# Side-chain edits in a minibinder against cytidylate kinase

Target, cytidylate kinase: MAKKTITISGLPGSGTTTVAKILAEKLEMKYVNMGEIFREMAEEMKMKLESFEKYCEEHPEIDSEIDRRQEEIMKKGNVIVEGRLSGWIAHLKKLRAFKIWLDCDEKERTRRIVEREGGEIFERKAEMKEREESEERRYRKFYGINIHDKSIYDLVIDTTSIPPEKVVEQILEKIRERREMNPYFK

Starting minibinder: SNDMATPENERDFQKLKRNVEGYLREARANAGTQAGEEHINIANALVKLRADLLTRARLRELEALLATV

Backbone model:
Amino acid sequence: MAKKTITISGLPGSGTTTVAKILAEKLEMKYVNMGEIFREMAEEMKMKLESFEKYCEEHPEIDSEIDRRQEEIMKKGNVIVEGRLSGWIAHLKKLRAFKIWLDCDEKERTRRIVEREGGEIFERKAEMKEREESEERRYRKFYGINIHDKSIYDLVIDTTSIPPEKVVEQILEKIRERREMNPYFK
Amino acid sequence: SNDMATPENERDFQKLKRNVEGYLREARANAGTQAGEEHINIANALVKLRADLLTRARLRELEALLATV
């Protein structure tokens, strides 16, 4: 039976975690969250997440080691990997994966984050922007990619007006279509 | 299996080891300072990040390096 890797990426508030967990349960696949691995390292460094992000801008070997772990997780297969860079890592390393991007309007993403984490809309928006800019700078600098380039994804879904269960249904239908067109993807 | 002994895995291990050694050298050079503690913390974090991808022998080698500080 062929091993499968699915990647799920999107900006904060796009519904990636909810969709990835539901999908993993339905497909009986392992779930890995690269954001949690990154946060775990920040805790090991005894740094706030924002400070660790800036630290990594000056220490490219940290991102390189995280990249290697992500690559090995993807190679093992039978896994859904949630991560901002996961689709790009799979693409650049020529790893076999079904790569998904979840899109969502900025206003709706901000509303979802405030609802989930609390706080003021302007403060959350500013925090989101700073984190996104830091990640974008690191990824462009170290990989030469534009993280907003969606051409490498196998499926892009706008989640702005779609509940998580419907997003999962669209993903499952697309996976079924590929299995019927290519038996290799059972 | 995480226990891979390929040329690619050996090159990756030596790179990891050099990074760990470099951070530990900086930690010793900055002993007793915040910068020194940061270097120790990152050396430990890098080993932890890769631990389940290493052979027992390679993990022991890195753990021995960490124990020098």

All structures and outcomes described here were computed, and none was measured.

## Helix 2 and the adjoining loop

The first variant, I42F/D52N, was far less likely to bind than the starting design, by the model. Binder I42 had rested against target M45 and I62, while binder D52 formed a salt bridge with target R69. The variant could not be placed reliably, so crowding by the ring and loss of the charge both remained possible causes.

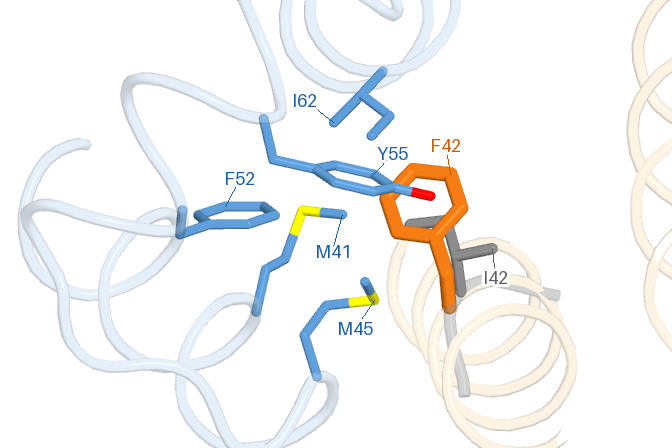
I42F overlaid on the earlier pose near target M45, Y55 and I62, with the old side chain gray, the new one orange and target residues blue. Only one of the repeated predictions is pictured each time, with dashes for its possible hydrogen bonds; only those that persist from model to model count as bonds in the text.

With L49H/R50Y, predicted affinity fell sharply. Binder L49 had nestled among target M41, E65, I66 and R69, and binder R50 had paired with target E65. No dependable complex emerged, perhaps because a polar ring entered a greasy site just as a salt bridge disappeared.

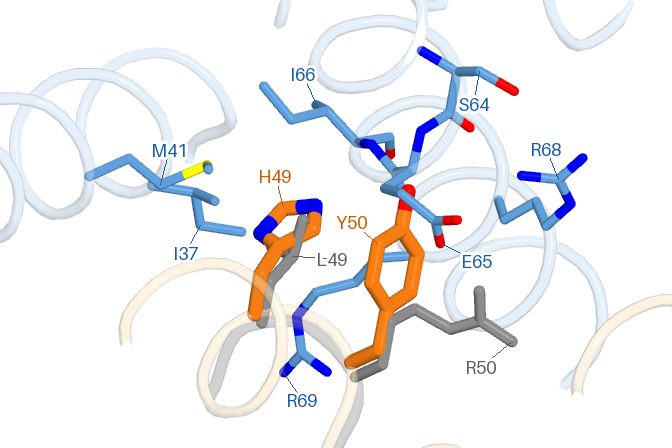
L49H/R50Y overlaid on the earlier pose near target M41, E65, I66 and R68.

L46M greatly underperformed in silico. Binder L46 had lain against target E65, and the methionine variant had no well-defined placement. Both side chains are hydrophobic, which suggests that leucine's branched shape mattered. The starting design remained the incumbent.

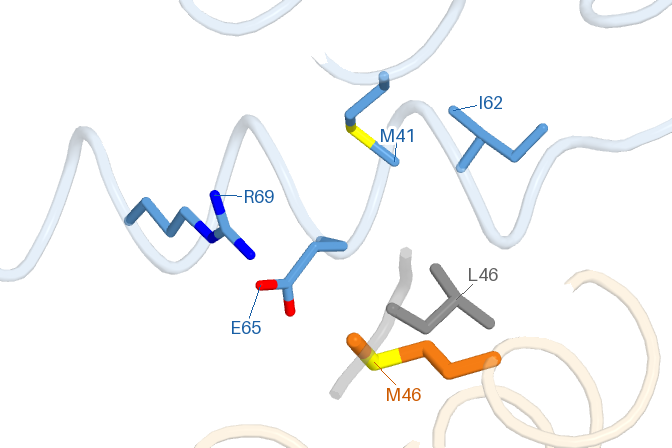
L46M beside target M41, I62, E65 and R69.

## Along the target helix from E61 to I73

N19H/L53Y gave much higher predicted affinity and became the incumbent. Binder N19 had touched target E61; histidine kept that contact and also reached target E65 with a hydrogen bond. In the binder's loop, tyrosine retained leucine's contacts with target R69 and E72 and added I73. The wider coverage apparently outweighed the loss of binder K15's hydrogen bond to target S64 and binder D52's salt bridge, though neither edit could be credited alone.

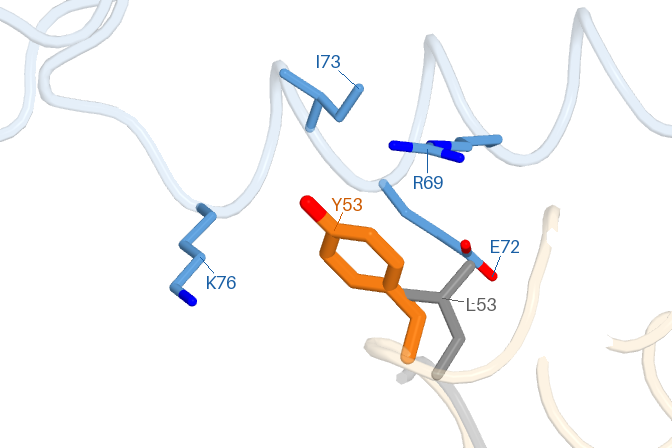
L53Y beside target R69, E72, I73 and K76.

Next came L46N/L49Y, which was expected to reduce affinity severely. Both binder leucines had contacted target E65, with L49 also reaching the hydrophobic M41 and I66. The model found no convincing arrangement for the variant. Asparagine may have been too polar, tyrosine too large, or both.

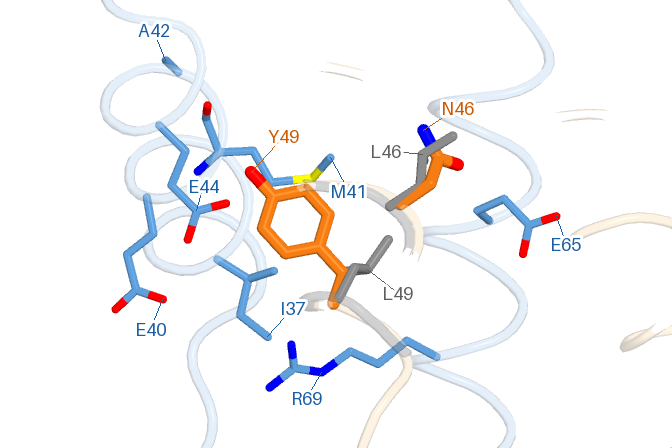
L46N/L49Y overlaid on the earlier pose near target I37, M41, E65 and R69.

Predicted affinity was much lower for Y23L. Binder Y23 had leaned on target H59 and E61 and hydrogen-bonded to the latter, whereas leucine only grazed these residues and target Y55. This surface seemed to need the reach and broad face of an aromatic ring, the hydrogen bond, or both.

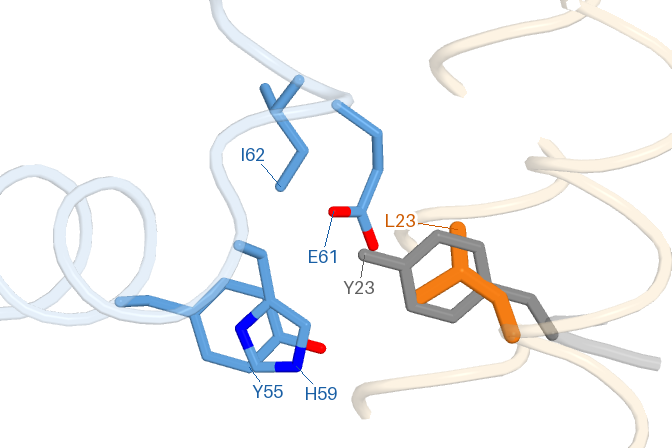
Y23L beside target Y55, H59, E61 and I62.

L16K made binding far less likely, by the model. Binder L16 had sat against target E65, and the lysine variant could not be positioned with confidence. A positive charge beside glutamate looks attractive, but leucine may have been covering the glutamate's carbon stem or supporting the binder's own fold.

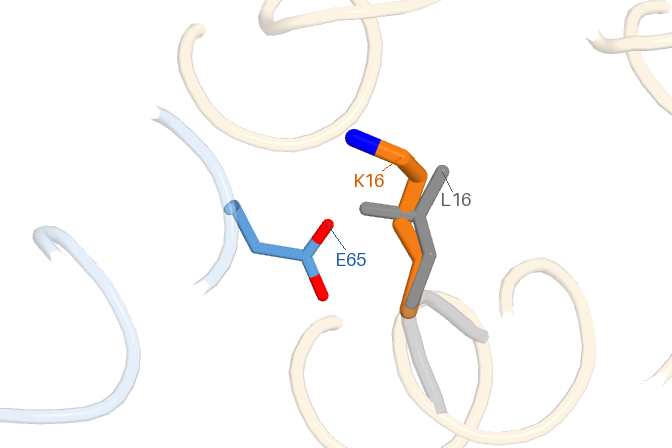
L16K overlaid on the earlier pose beside target E65.

## Around target M45 and Y55

The variant L16P/N41L underperformed by a wide margin in silico. Binder L16 and N41 had contacted target E65 and M45, respectively, and no trustworthy contacts were available for their replacements. Proline lacks the backbone hydrogen that a helix relies on, making damage to helix 1 plausible, although N41L may also have contributed.

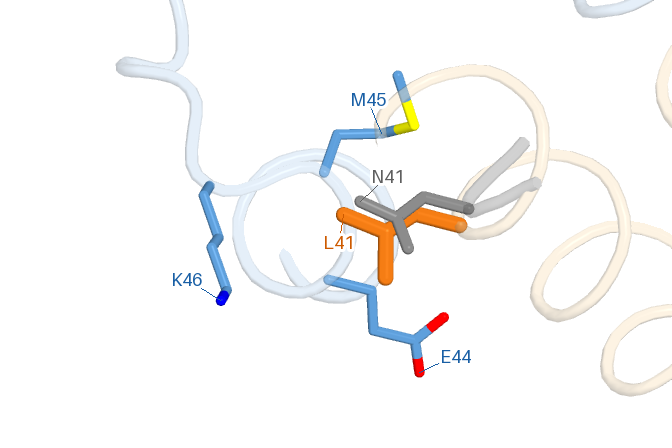
N41L beside target E44, M45 and K46.

I42A increased predicted affinity and was carried forward. Isoleucine had contacted target M45 and I62, while alanine contacted M45 and Y55. Meanwhile, binder Y23 gained contacts with target Y55 and I62. Trimming one side chain probably let a nearby ring settle more fully onto the target.

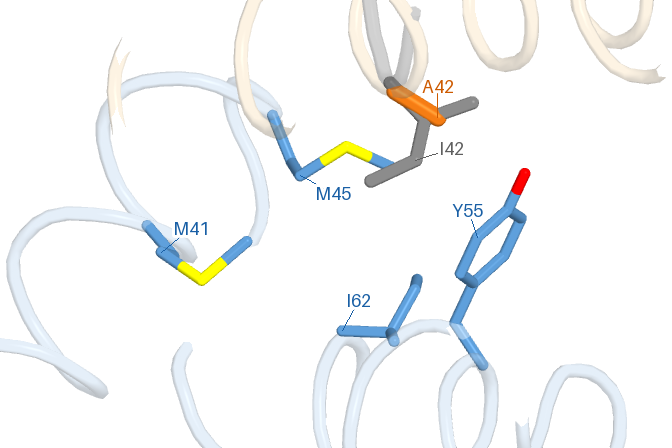
I42A beside target M41, M45, Y55 and I62.

For H19N/A42F, predicted affinity decreased steeply. Binder N19 still hydrogen-bonded to target E65 but no longer lay against it. Binder F42 added a contact with target M47, yet binder Y23 lost target Y55 and H59. This fitted the idea that bulk at position 42 displaces the nearby ring, though the two edits were not separated.

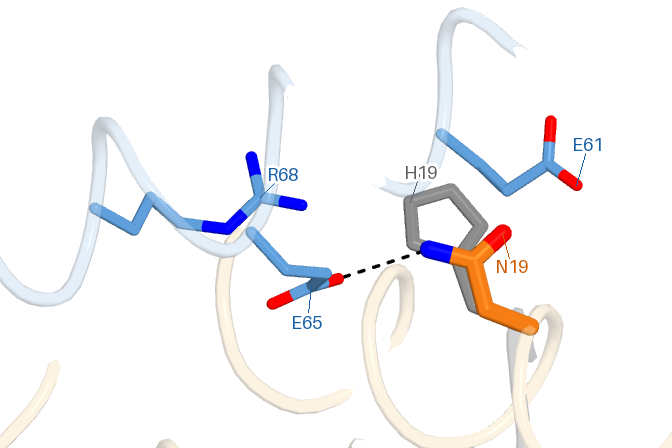
H19N beside target E61, E65 and R68.

K15Q/Y23F outperformed the incumbent in silico and replaced it. Binder K15 had held a positive charge near target R68; neutral glutamine removed that repulsion and only skimmed target E65 and R68. Binder F23 gave up the hydrogen bond to target E61 but kept the ring contacts with Y55, H59, E61 and I62. Either edit could have supplied the gain, but comparison with Y23L suggested that the ring mattered more than its hydroxyl.

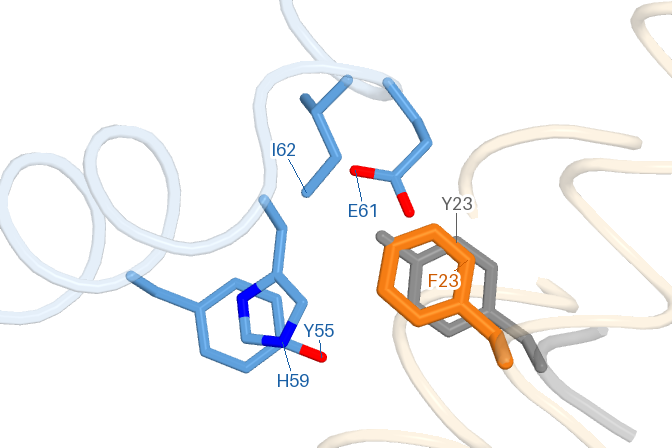
Y23F beside target Y55, H59, E61 and I62.

## Around target E65, R69 and E72

H19F/L49F was expected to reduce affinity greatly. Binder F19 stayed against target E61 and E65 but could not supply histidine's hydrogen bond. Binder F49 reached target I37 while losing leucine's contact with target E65 and the backbone hydrogen bond to target R69. The added hydrophobic surface apparently did not repay these losses.

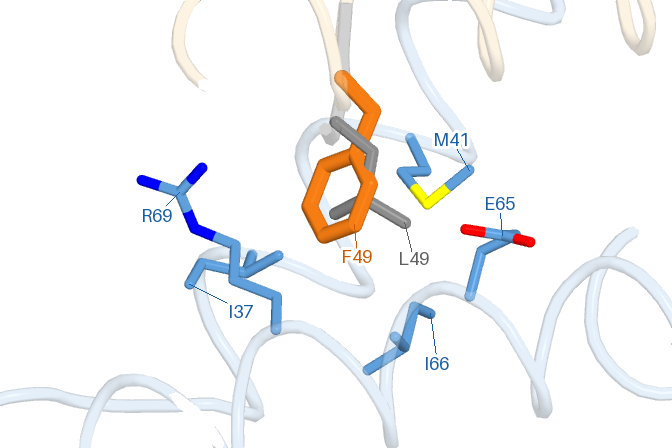
L49F beside target I37, M41, E65, I66 and R69.

Y53V left predicted affinity about the same, and the incumbent stayed. Tyrosine had covered target R69 and E72, whereas valine merely brushed E72. Binder D52 regained its salt bridge with target R69, which may have compensated. A large ring at position 53 thus appeared dispensable in this setting.

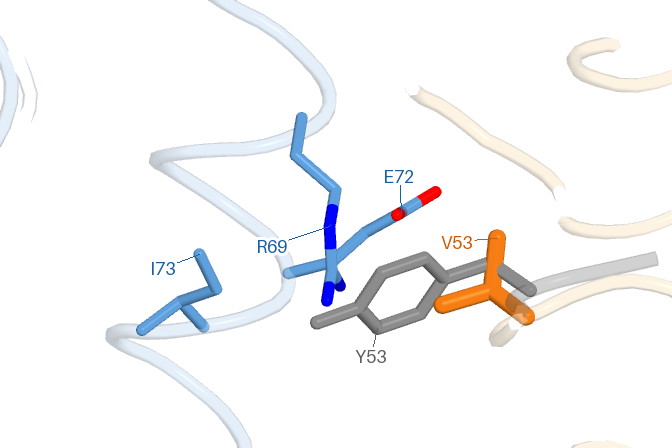
Y53V beside target R69, E72 and I73.

E26R/R50Q performed on a par with the incumbent in silico and was not kept. Binder E26 had hydrogen-bonded to target H59 while sitting near the like-charged target E61; arginine formed a salt bridge with E61 instead. At binder position 50, glutamine exchanged salt bridges with target E65 and E72 for hydrogen bonds to E65. A gain at one site may have offset a loss at the other, or both edits may have mattered little.

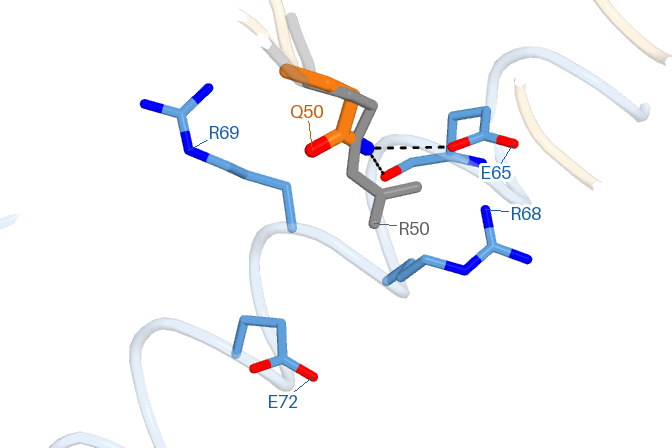
R50Q beside target E65, R68, R69 and E72.

Predicted affinity was lower with L49F/Y53N. Binder F49 again gained target I37 at the expense of the E65 contact and the backbone hydrogen bond to R69. Binder N53 hydrogen-bonded to target R69 and E72. Because position 53 had tolerated valine, L49F was the likelier cause, though it was never tested alone.

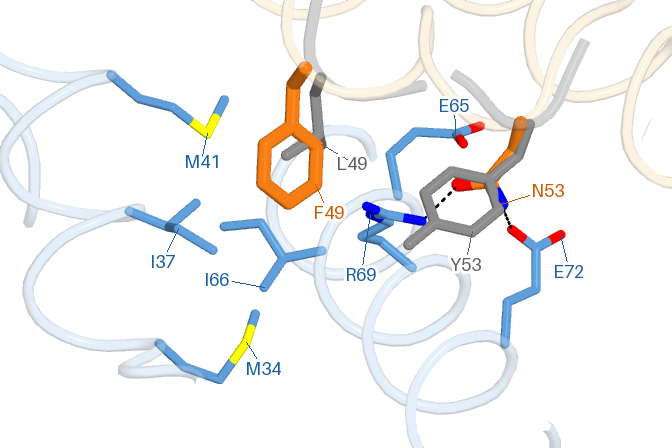
L49F/Y53N beside target I37, M41, I66, R69 and E72.

By the model, N41A/L49P was much less likely to bind. Binder N41 had hydrogen-bonded to the backbone of target M45, which alanine's side chain cannot do. Proline removed binder L49's reach toward target M41 and I66 and may have distorted helix 2. The complex was too uncertain to distinguish these explanations.

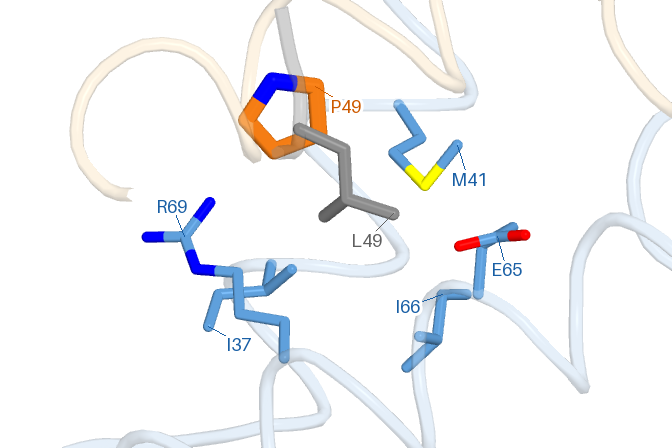
L49P overlaid on the earlier pose near target M41, E65, I66 and R69.

## The whole interface

The best design carried K15Q/N19H/Y23F/I42A/L53Y, and its predicted affinity was far higher than that of the start, with a confidently modelled interface.

Final minibinder: SNDMATPENERDFQQLKRHVEGFLREARANAGTQAGEEHINAANALVKLRADYLTRARLRELEALLATV

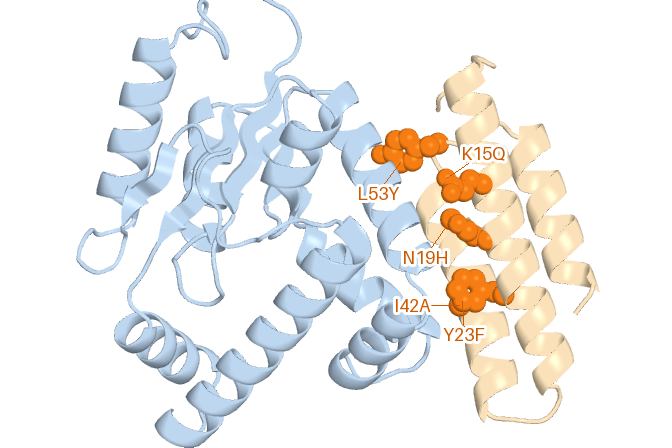
The final complex, with the target pale blue, the binder pale orange and side chains that differ from the start as orange spheres.

On binder helix 1, the predictions favor an aromatic ring at position 23 against target Y55, H59, E61 and I62, with no need for a hydroxyl. They also favor histidine at 19, which both contacts and hydrogen-bonds to target E65, and a neutral residue at 15 near target R68, although both preferences rest on paired edits.

On helix 2, they favor a small side chain at 42, facing target M45 and Y55. Leucines at binder positions 16, 46 and 49 appear to carry the contact around target E65, with L49 extending to target M41 and I66. Binder position 53 seems more permissive, as do 26 and 50 when changed together.

The predictions argue against bulk at 42, loss of the ring at 23, proline in either helix, and replacing those leucines, even with a residue as similar as methionine at 46.